Q: What surface of the target does this binder cover?

A: The target is the cellobiose-specific IIB component of a phosphotransferase system (PTS) from the Terrabacteria group. The binder, an antibody Fv, covers a loop bearing both hydrophobic and charged side chains, along with parts of the nearby helices and a strand. All the structures and binding outcomes here come from computation, and none has been measured.

Q: Here is the target sequence: MKLLLACAAGMSTSILVKKINDAALDEGIEIAVQAVPVTEALEIGNAWDVVLLGPQVAFKLKQFQETLNVPVAVIPSMDYARGDGEAVLEFAHEMYNDSK

And here is the starting antibody: VH: EVKLEESGGGLVQPGGSLKLSCAASGFTVDAYWMSWVRQTPDKRLELVAATLGDTDVTYYPDSVKGRFTISRDRAKNTLYLQMSSLKSEDTAMYYCTRDDDDIYVPFAYWGQGTLVTVSA VL: DIVMTQSQKFMSTSVGDRVTVTCKASQNIANYVAWYQQKPGQSPKGLIYSASNRFSGVPDRFIGSGSGTDFTLTISNVQSGDLAEYFCQQDLFLPLTFGAGTKLELK

A model of the two together, with the target as the first chain:
Amino acid sequence: MKLLLACAAGMSTSILVKKINDAALDEGIEIAVQAVPVTEALEIGNAWDVVLLGPQVAFKLKQFQETLNVPVAVIPSMDYARGDGEAVLEFAHEMYNDSK
Amino acid sequence: EVKLEESGGGLVQPGGSLKLSCAASGFTVDAYWMSWVRQTPDKRLELVAATLGDTDVTYYPDSVKGRFTISRDRAKNTLYLQMSSLKSEDTAMYYCTRDDDDIYVPFAYWGQGTLVTVSA
Amino acid sequence: DIVMTQSQKFMSTSVGDRVTVTCKASQNIANYVAWYQQKPGQSPKGLIYSASNRFSGVPDRFIGSGSGTDFTLTISNVQSGDLAEYFCQQDLFLPLTFGAGTKLELK
């Protein structure tokens, strides 16, 4: 699964990417995770399987859903705030499986 | 025609509570990015609450987080701002806003505002 | 937070003149800038979005420009109805933030 995070950039996002990768490694799940600025995410998002928006860019959800052909959702605020890599991984996996 | 009409402002003591209403017409409140923007007496504009229409995702800046709650009532087609633990710095004109979903602009439509004064 | 700085709080002008209102972002925000006009006793109204596009019904004499960190709103052939306060605002990411405003006054 190829997971793209659209974010405002910052330390919280970098930490979340690391925790998602750690959770995937612990569960034996093969994943590619990348975080990019919101403007880049809109340009490249169709090359990914799932796009997740950080809370700071959540207001762009409709634009992303109308522009991209892949599942797009906002990261649950509590999972983002806590940096819960396992919860975000599970959320993304469910979206990926539902889109098939 | 998109219309937004705020109400519920008034004079309240510090530590008090107030609930603002924004009656919407020409669209359904649960389908759009909607927000509350306040203008303080020095004319500064500040986003204080927002909700993302098709989700229950909400946003609050740190200045009001834990004290303000945005909500909507689909049946009444109304957006609300519940304010608690009010402070003198919350004195402002409160505007209800809606995005434009063709040009993706978050503050495209504005109501006339409702005045909140927090004073002893 | 992205700070939007309007260094001029007041600007004096005359009807028929050309005036330029400036706004500087604390970081690169590409073209994610809007401009709002507020006349006395009224709510803000959108003028410009995405740095240079006019909202529907906005006259051609309102010209937005800039990208990155430096943005301008130019009003050509100033009318008496343009005597208002002008705010820039970034919509790159939350919190969406406004400049402190520039009030346009008659000389």

How do they meet?

A: H: and L: mark the antibody's heavy and light chains, each numbered sequentially, and target residues carry no prefix. H:Trp33, L:Leu94 and L:Leu96 gather around Phe59, while L:Leu94 also makes backbone hydrogen bonds with Gln56. H:Asp101 forms a salt bridge with Lys62. Each step is compared with the template, the best design so far, which is initially this antibody.

Q: What does H:W33F do in CDR-H1?

A: It is predicted to improve binding, and it enters the template. Both the old tryptophan and the new phenylalanine rest against Phe59. The smaller ring may fit that aromatic neighbor more comfortably, though the contacts alone do not explain the gain.

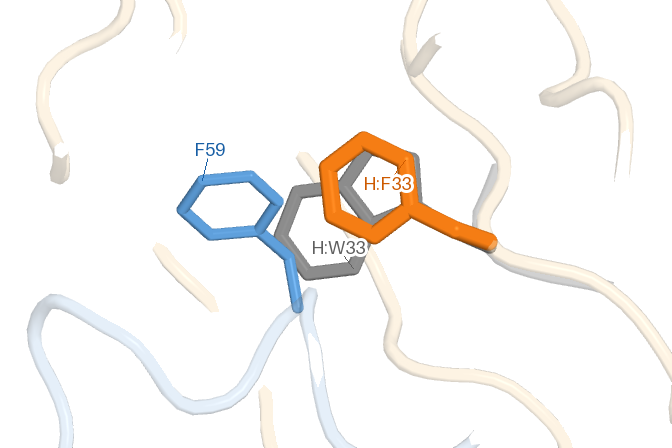
H:W33F beside Phe59, with the old side chain in gray, the new one in orange and the target in blue. Throughout, dashed lines are the polar contacts of just the one model drawn; the text follows the consensus of the predictions, so the two can differ.

Q: How about H:Y104H in CDR-H3?

A: Predicted binding is about the same, so the template keeps tyrosine. H:Tyr104 lies against Gln63 and hydrogen-bonds to Glu66. With histidine, the antibody adopts a different pose and this position bonds to Asp84, apparently trading one polar arrangement for a comparable one.

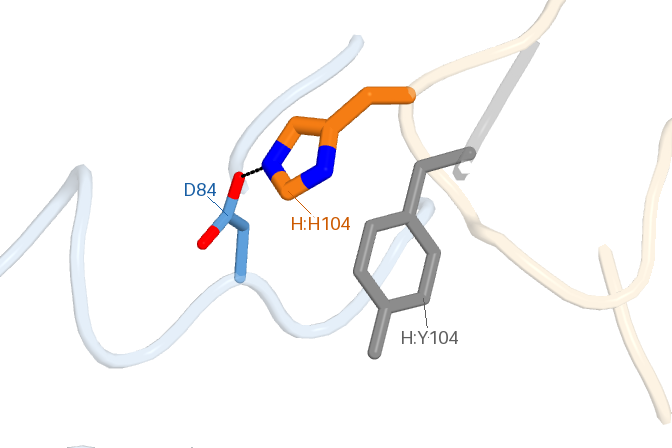
H:Y104H near Asp84, with the old binder laid onto the new pose.

Q: And H:Y104H + L:D91V, which also alters CDR-L3?

A: The pair is strongly disfavored by the calculation. In the template, H:Tyr104 meets Gln63 and Glu66, and L:Asp91 has a backbone hydrogen bond with Lys60, but the variant cannot be placed reliably on the target. Since the histidine alone makes little difference, suspicion falls on the valine or the combination. A branched, nonpolar residue may suit the lysine's surroundings less well than aspartate.

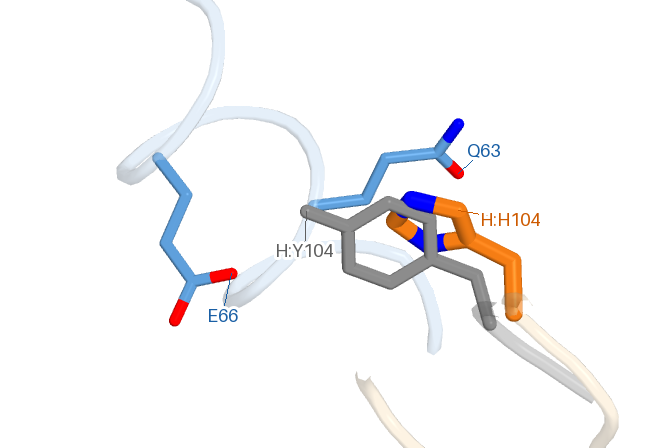
H:Y104H near Gln63 and Glu66, with the variant laid onto the earlier design's pose.

Q: What happens with L:Y32F in CDR-L1?

A: That design is less likely to bind, by the model, and is set aside. Tyrosine leans on Thr39, while phenylalanine touches both Thr39 and Lys60. Removing the hydroxyl leaves a wholly nonpolar ring beside a polar residue and a charged one, which may be a poorer match.

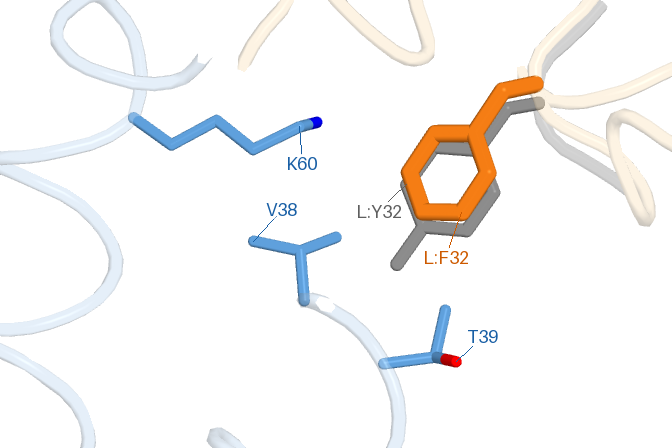
L:Y32F with Val38, Thr39 and Lys60.

Q: What about H:F107L + L:Y32D, in CDR-H3 and CDR-L1?

A: The calculation favors this pair, and both changes join the template. L:Asp32 gives up the tyrosine's contact with Thr39 and forms a salt bridge with Lys60. Neither H:Phe107 nor H:Leu107 has a lasting contact with the target. Elsewhere, H:Thr55 now meets Val74, H:Asp56 hydrogen-bonds to the Ser77 backbone, and L:Leu92 rests on Val38. Charge pairing is a plausible reason for the gain, but the two changes' contributions cannot be separated.

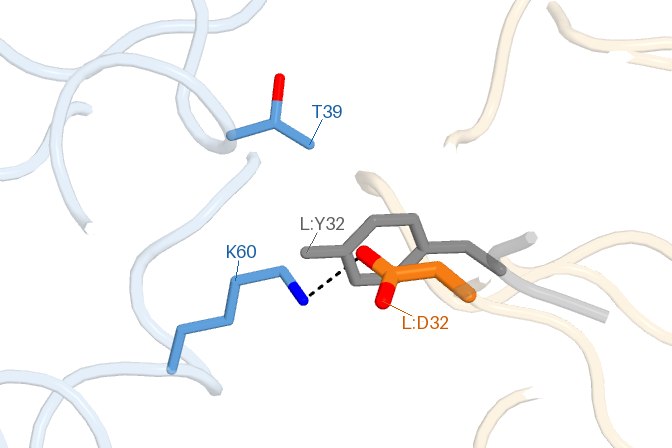
L:Y32D with Thr39 and Lys60.

Q: How does L:L92V + L:L94F fare in CDR-L3?

A: It is predicted to impair binding greatly, so both leucines stay. Where L:Leu92 sits against Val38, the shorter valine only grazes it and the nearby surface. L:Phe94 preserves the leucine's backbone bonds with Gln56 and its packing against Gln56 and Phe59. L:Ala30 picks up Thr39, but H:Thr55 loses Val74 and H:Asp56 loses its bonds to Ser77. Resizing these side chains may tilt the antibody away from that patch.

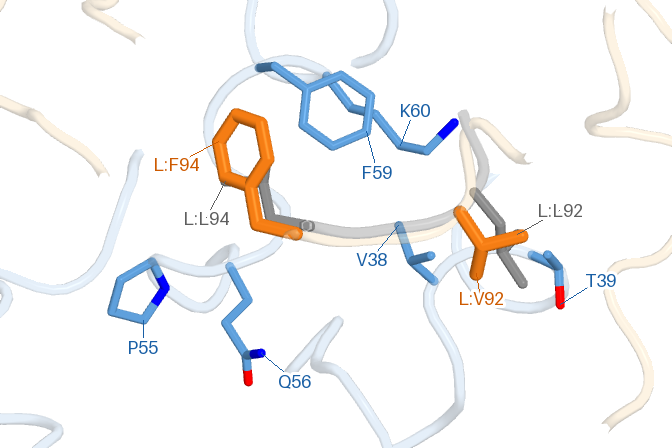
L:L92V + L:L94F among Val38, Thr39, Gln56, Phe59 and Lys60.

Q: What comes of H:F33R + L:D91W?

A: By the model, this variant is far less likely to bind, and it is dropped. In the template, H:Phe33 and L:Asp91 both touch Phe59, and the aspartate has its backbone bond with Lys60. No dependable pose emerges for the variant. A positive charge and a bulky ring could each disturb the fit around Phe59, but neither can be singled out.

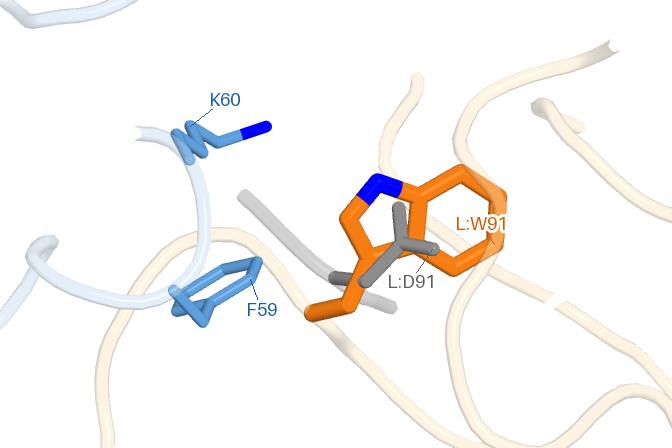
L:D91W with Phe59 and Lys60.

Q: And L:I29T in CDR-L1?

A: The calculation has no real preference, and the template is unchanged. Neither isoleucine nor threonine makes steady contact with the target, which may be why a smaller, more polar residue is tolerated.

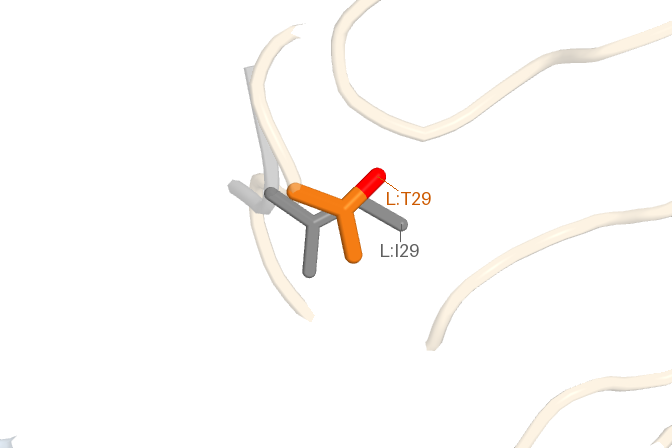
L:I29T, with no target residue close enough to be drawn.

Q: What does H:V57S + L:L94Y do, in CDR-H2 and CDR-L3?

A: It is heavily disfavored by the calculation and is not kept. H:Val57 rests on Ala58, whereas serine finds no lasting partner. L:Tyr94 retains the leucine's contacts with Gln56 and Phe59, yet H:Thr55 again lets go of Val74 and H:Asp56 loses its bonds to Ser77. Both aromatic replacements for L:Leu94 coincide with these losses, which suggests a size problem, although each comes with another change.

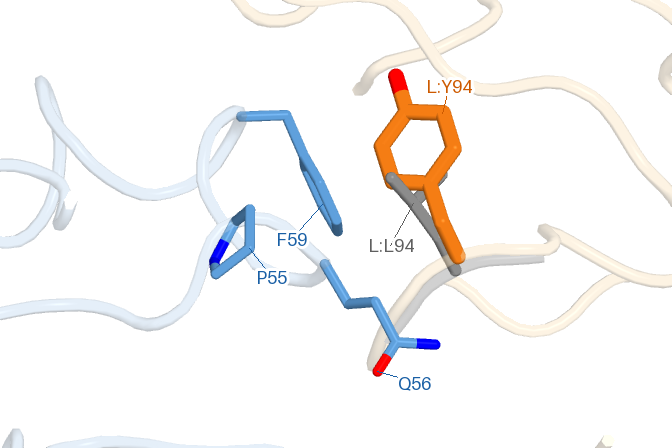
L:L94Y with Pro55, Gln56 and Phe59.

Q: What about H:V57N + H:D101Y, in CDR-H2 and CDR-H3?

A: Together they are predicted to impair binding severely, so the template stands. Asparagine exchanges the valine's Ala58 contact for one with Val74 and a hydrogen bond to Ser77, while H:Thr55 and H:Asp56 lose their corresponding interactions. H:Tyr101 still lies along Lys62 but cannot form the aspartate's salt bridge. The missing charge pair, the rearranged CDR-H2 contacts or both may be responsible.

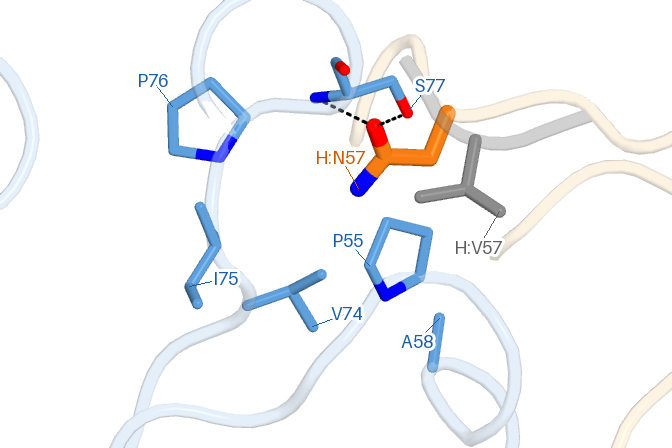
H:V57N with Pro55, Ala58 and the stretch from Val74 to Ser77.

Q: How does H:Y104E + L:L92G turn out?

A: It is much less likely to bind, by the model, and neither change is kept. Its placement on the target is too uncertain to describe new contacts. Judging from the template, glutamate could be repelled by Glu66, the tyrosine's hydrogen-bond partner. Glycine removes the side chain that covers Val38 and may also loosen CDR-L3.

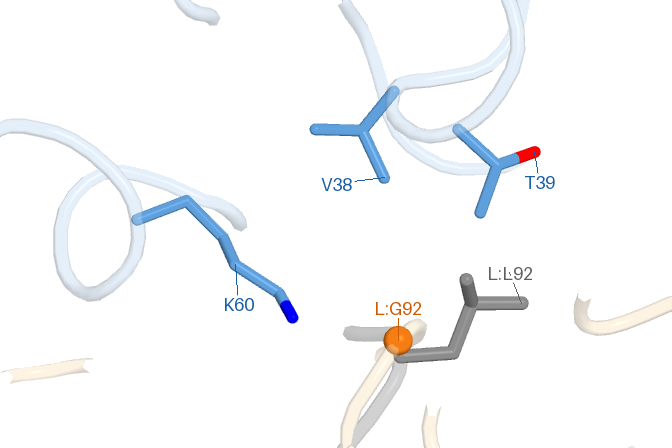
L:L92G with Val38, Thr39 and Lys60.

Q: And H:F33Y + H:L52E, in CDR-H1 and CDR-H2?

A: The calculation strongly disfavors it, leaving the template as it is. H:Tyr33 keeps the phenylalanine's contact with Phe59. H:Leu52 touches Ala58 and Phe59, but glutamate reaches only Ala58. H:Asp56 also loses its bonds to Ser77, and H:Val57 leaves Ala58. Burying a charge against this hydrophobic patch is probably costly, though the added hydroxyl may contribute.

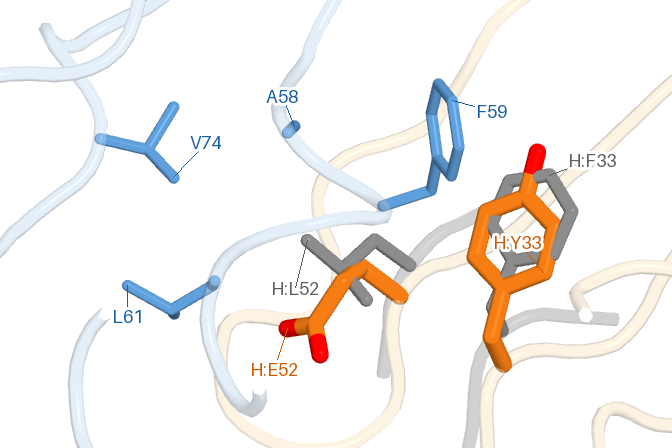
H:F33Y + H:L52E with Ala58, Phe59, Leu61 and Val74.

Q: What does L:F93I do in CDR-L3?

A: It leaves predicted binding essentially level, so the template keeps phenylalanine. The ring contacts Ala8 and Gln56, while isoleucine contacts Ala8 and the target's Val57. H:Asp56 loses its bond to the Ser77 backbone. Either hydrophobic side chain seems able to serve here.

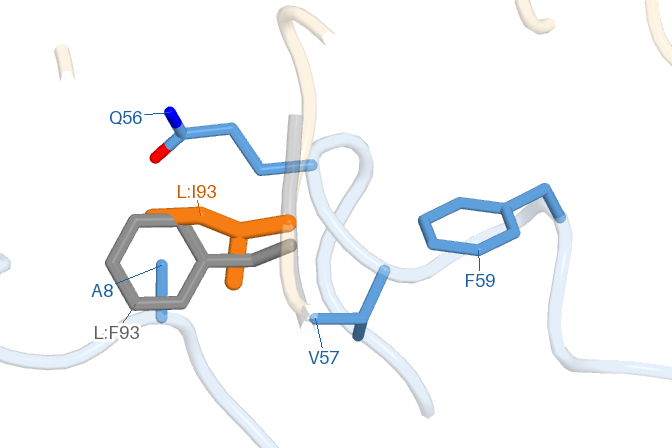
L:F93I with target residues Ala8, Gln56, Val57 and Phe59.

Q: What about H:L52V + L:F93I?

A: This combination is predicted to improve binding, and both changes pass into the template. H:Val52 touches Ala58 and Phe59, as leucine does, and L:Ile93 again keeps Ala8 while trading Gln56 for Val57. Because L:F93I alone is neutral, the gain seems to come from the valine, by itself or together with the isoleucine. A more compact hydrophobic residue may fit better, though its unchanged partners do not show why.

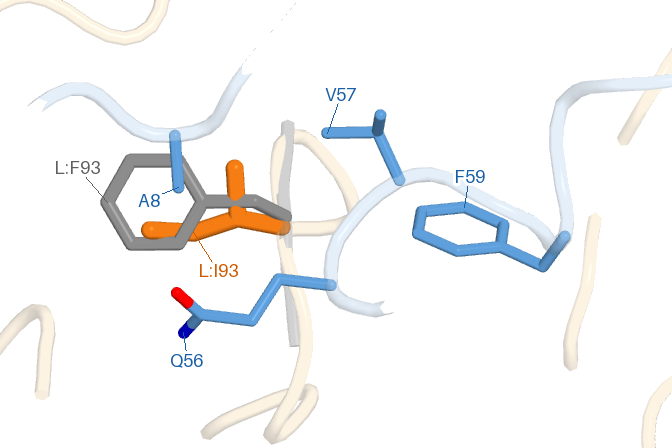
L:F93I in the paired variant, with target residues Ala8, Gln56, Val57 and Phe59.

Q: How does H:F33P + L:I93T fare?

A: The model makes it far less likely to bind, and it is discarded. Proline loses the contact that H:Phe33 has with Phe59, and H:Asp56 no longer rests against Ser77. L:Thr93 still meets Ala8 and Val57, but brings a hydroxyl to those nonpolar residues. Losing the ring is a plausible cause, although this step does not isolate it.

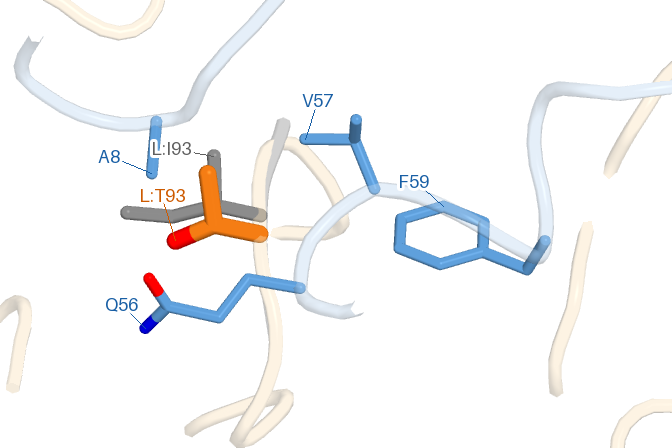
L:I93T with target residues Ala8, Gln56, Val57 and Phe59.

Q: Which design is best overall?

A: The one carrying H:W33F + H:L52V + H:F107L + L:Y32D + L:F93I. The calculation favors it by a wide margin over the start, and its interface is predicted with confidence.

Its sequence is: VH: EVKLEESGGGLVQPGGSLKLSCAASGFTVDAYFMSWVRQTPDKRLELVAATVGDTDVTYYPDSVKGRFTISRDRAKNTLYLQMSSLKSEDTAMYYCTRDDDDIYVPLAYWGQGTLVTVSA VL: DIVMTQSQKFMSTSVGDRVTVTCKASQNIANDVAWYQQKPGQSPKGLIYSASNRFSGVPDRFIGSGSGTDFTLTISNVQSGDLAEYFCQQDLILPLTFGAGTKLELK

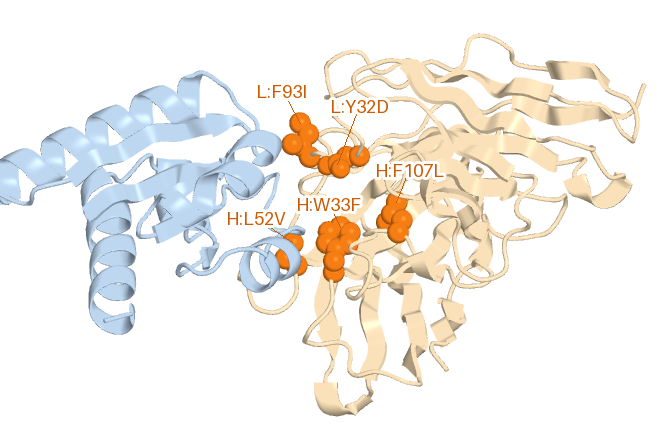
The whole final complex, with the target in pale blue, the binder in pale orange and the side chains that differ from the start as orange spheres.

Q: So what does this target want from a binder?

A: The predictions favor a hydrophobic cradle of moderately sized side chains around Ala58 and Phe59, built from H:Phe33, H:Val52, H:Val57, H:Pro106, L:Leu94 and L:Leu96. Beside it, L:Leu92 covers Val38, and either L:Ile93 or L:Phe93 can cover Ala8.

Around that core, the favored design pairs acidic residues with the lysines, L:Asp32 with Lys60 and H:Asp101 with Lys62. It keeps backbone hydrogen bonds between L:Leu94 and Gln56 and between L:Asp91 and Lys60. H:Thr55 and H:Asp56 hold Val74 and Ser77, and H:Tyr104 bonds to Glu66, though histidine is tolerated there in another pose.

The predictions argue against phenylalanine at L:32. With less certainty, since these changes come in pairs, they also discourage charges in the cradle, proline or tyrosine at H:33, aromatic rings at L:94, smaller residues at L:92, polar ones at H:57 or L:93, an acid facing Glu66, and giving up L:Asp91 or H:Asp101.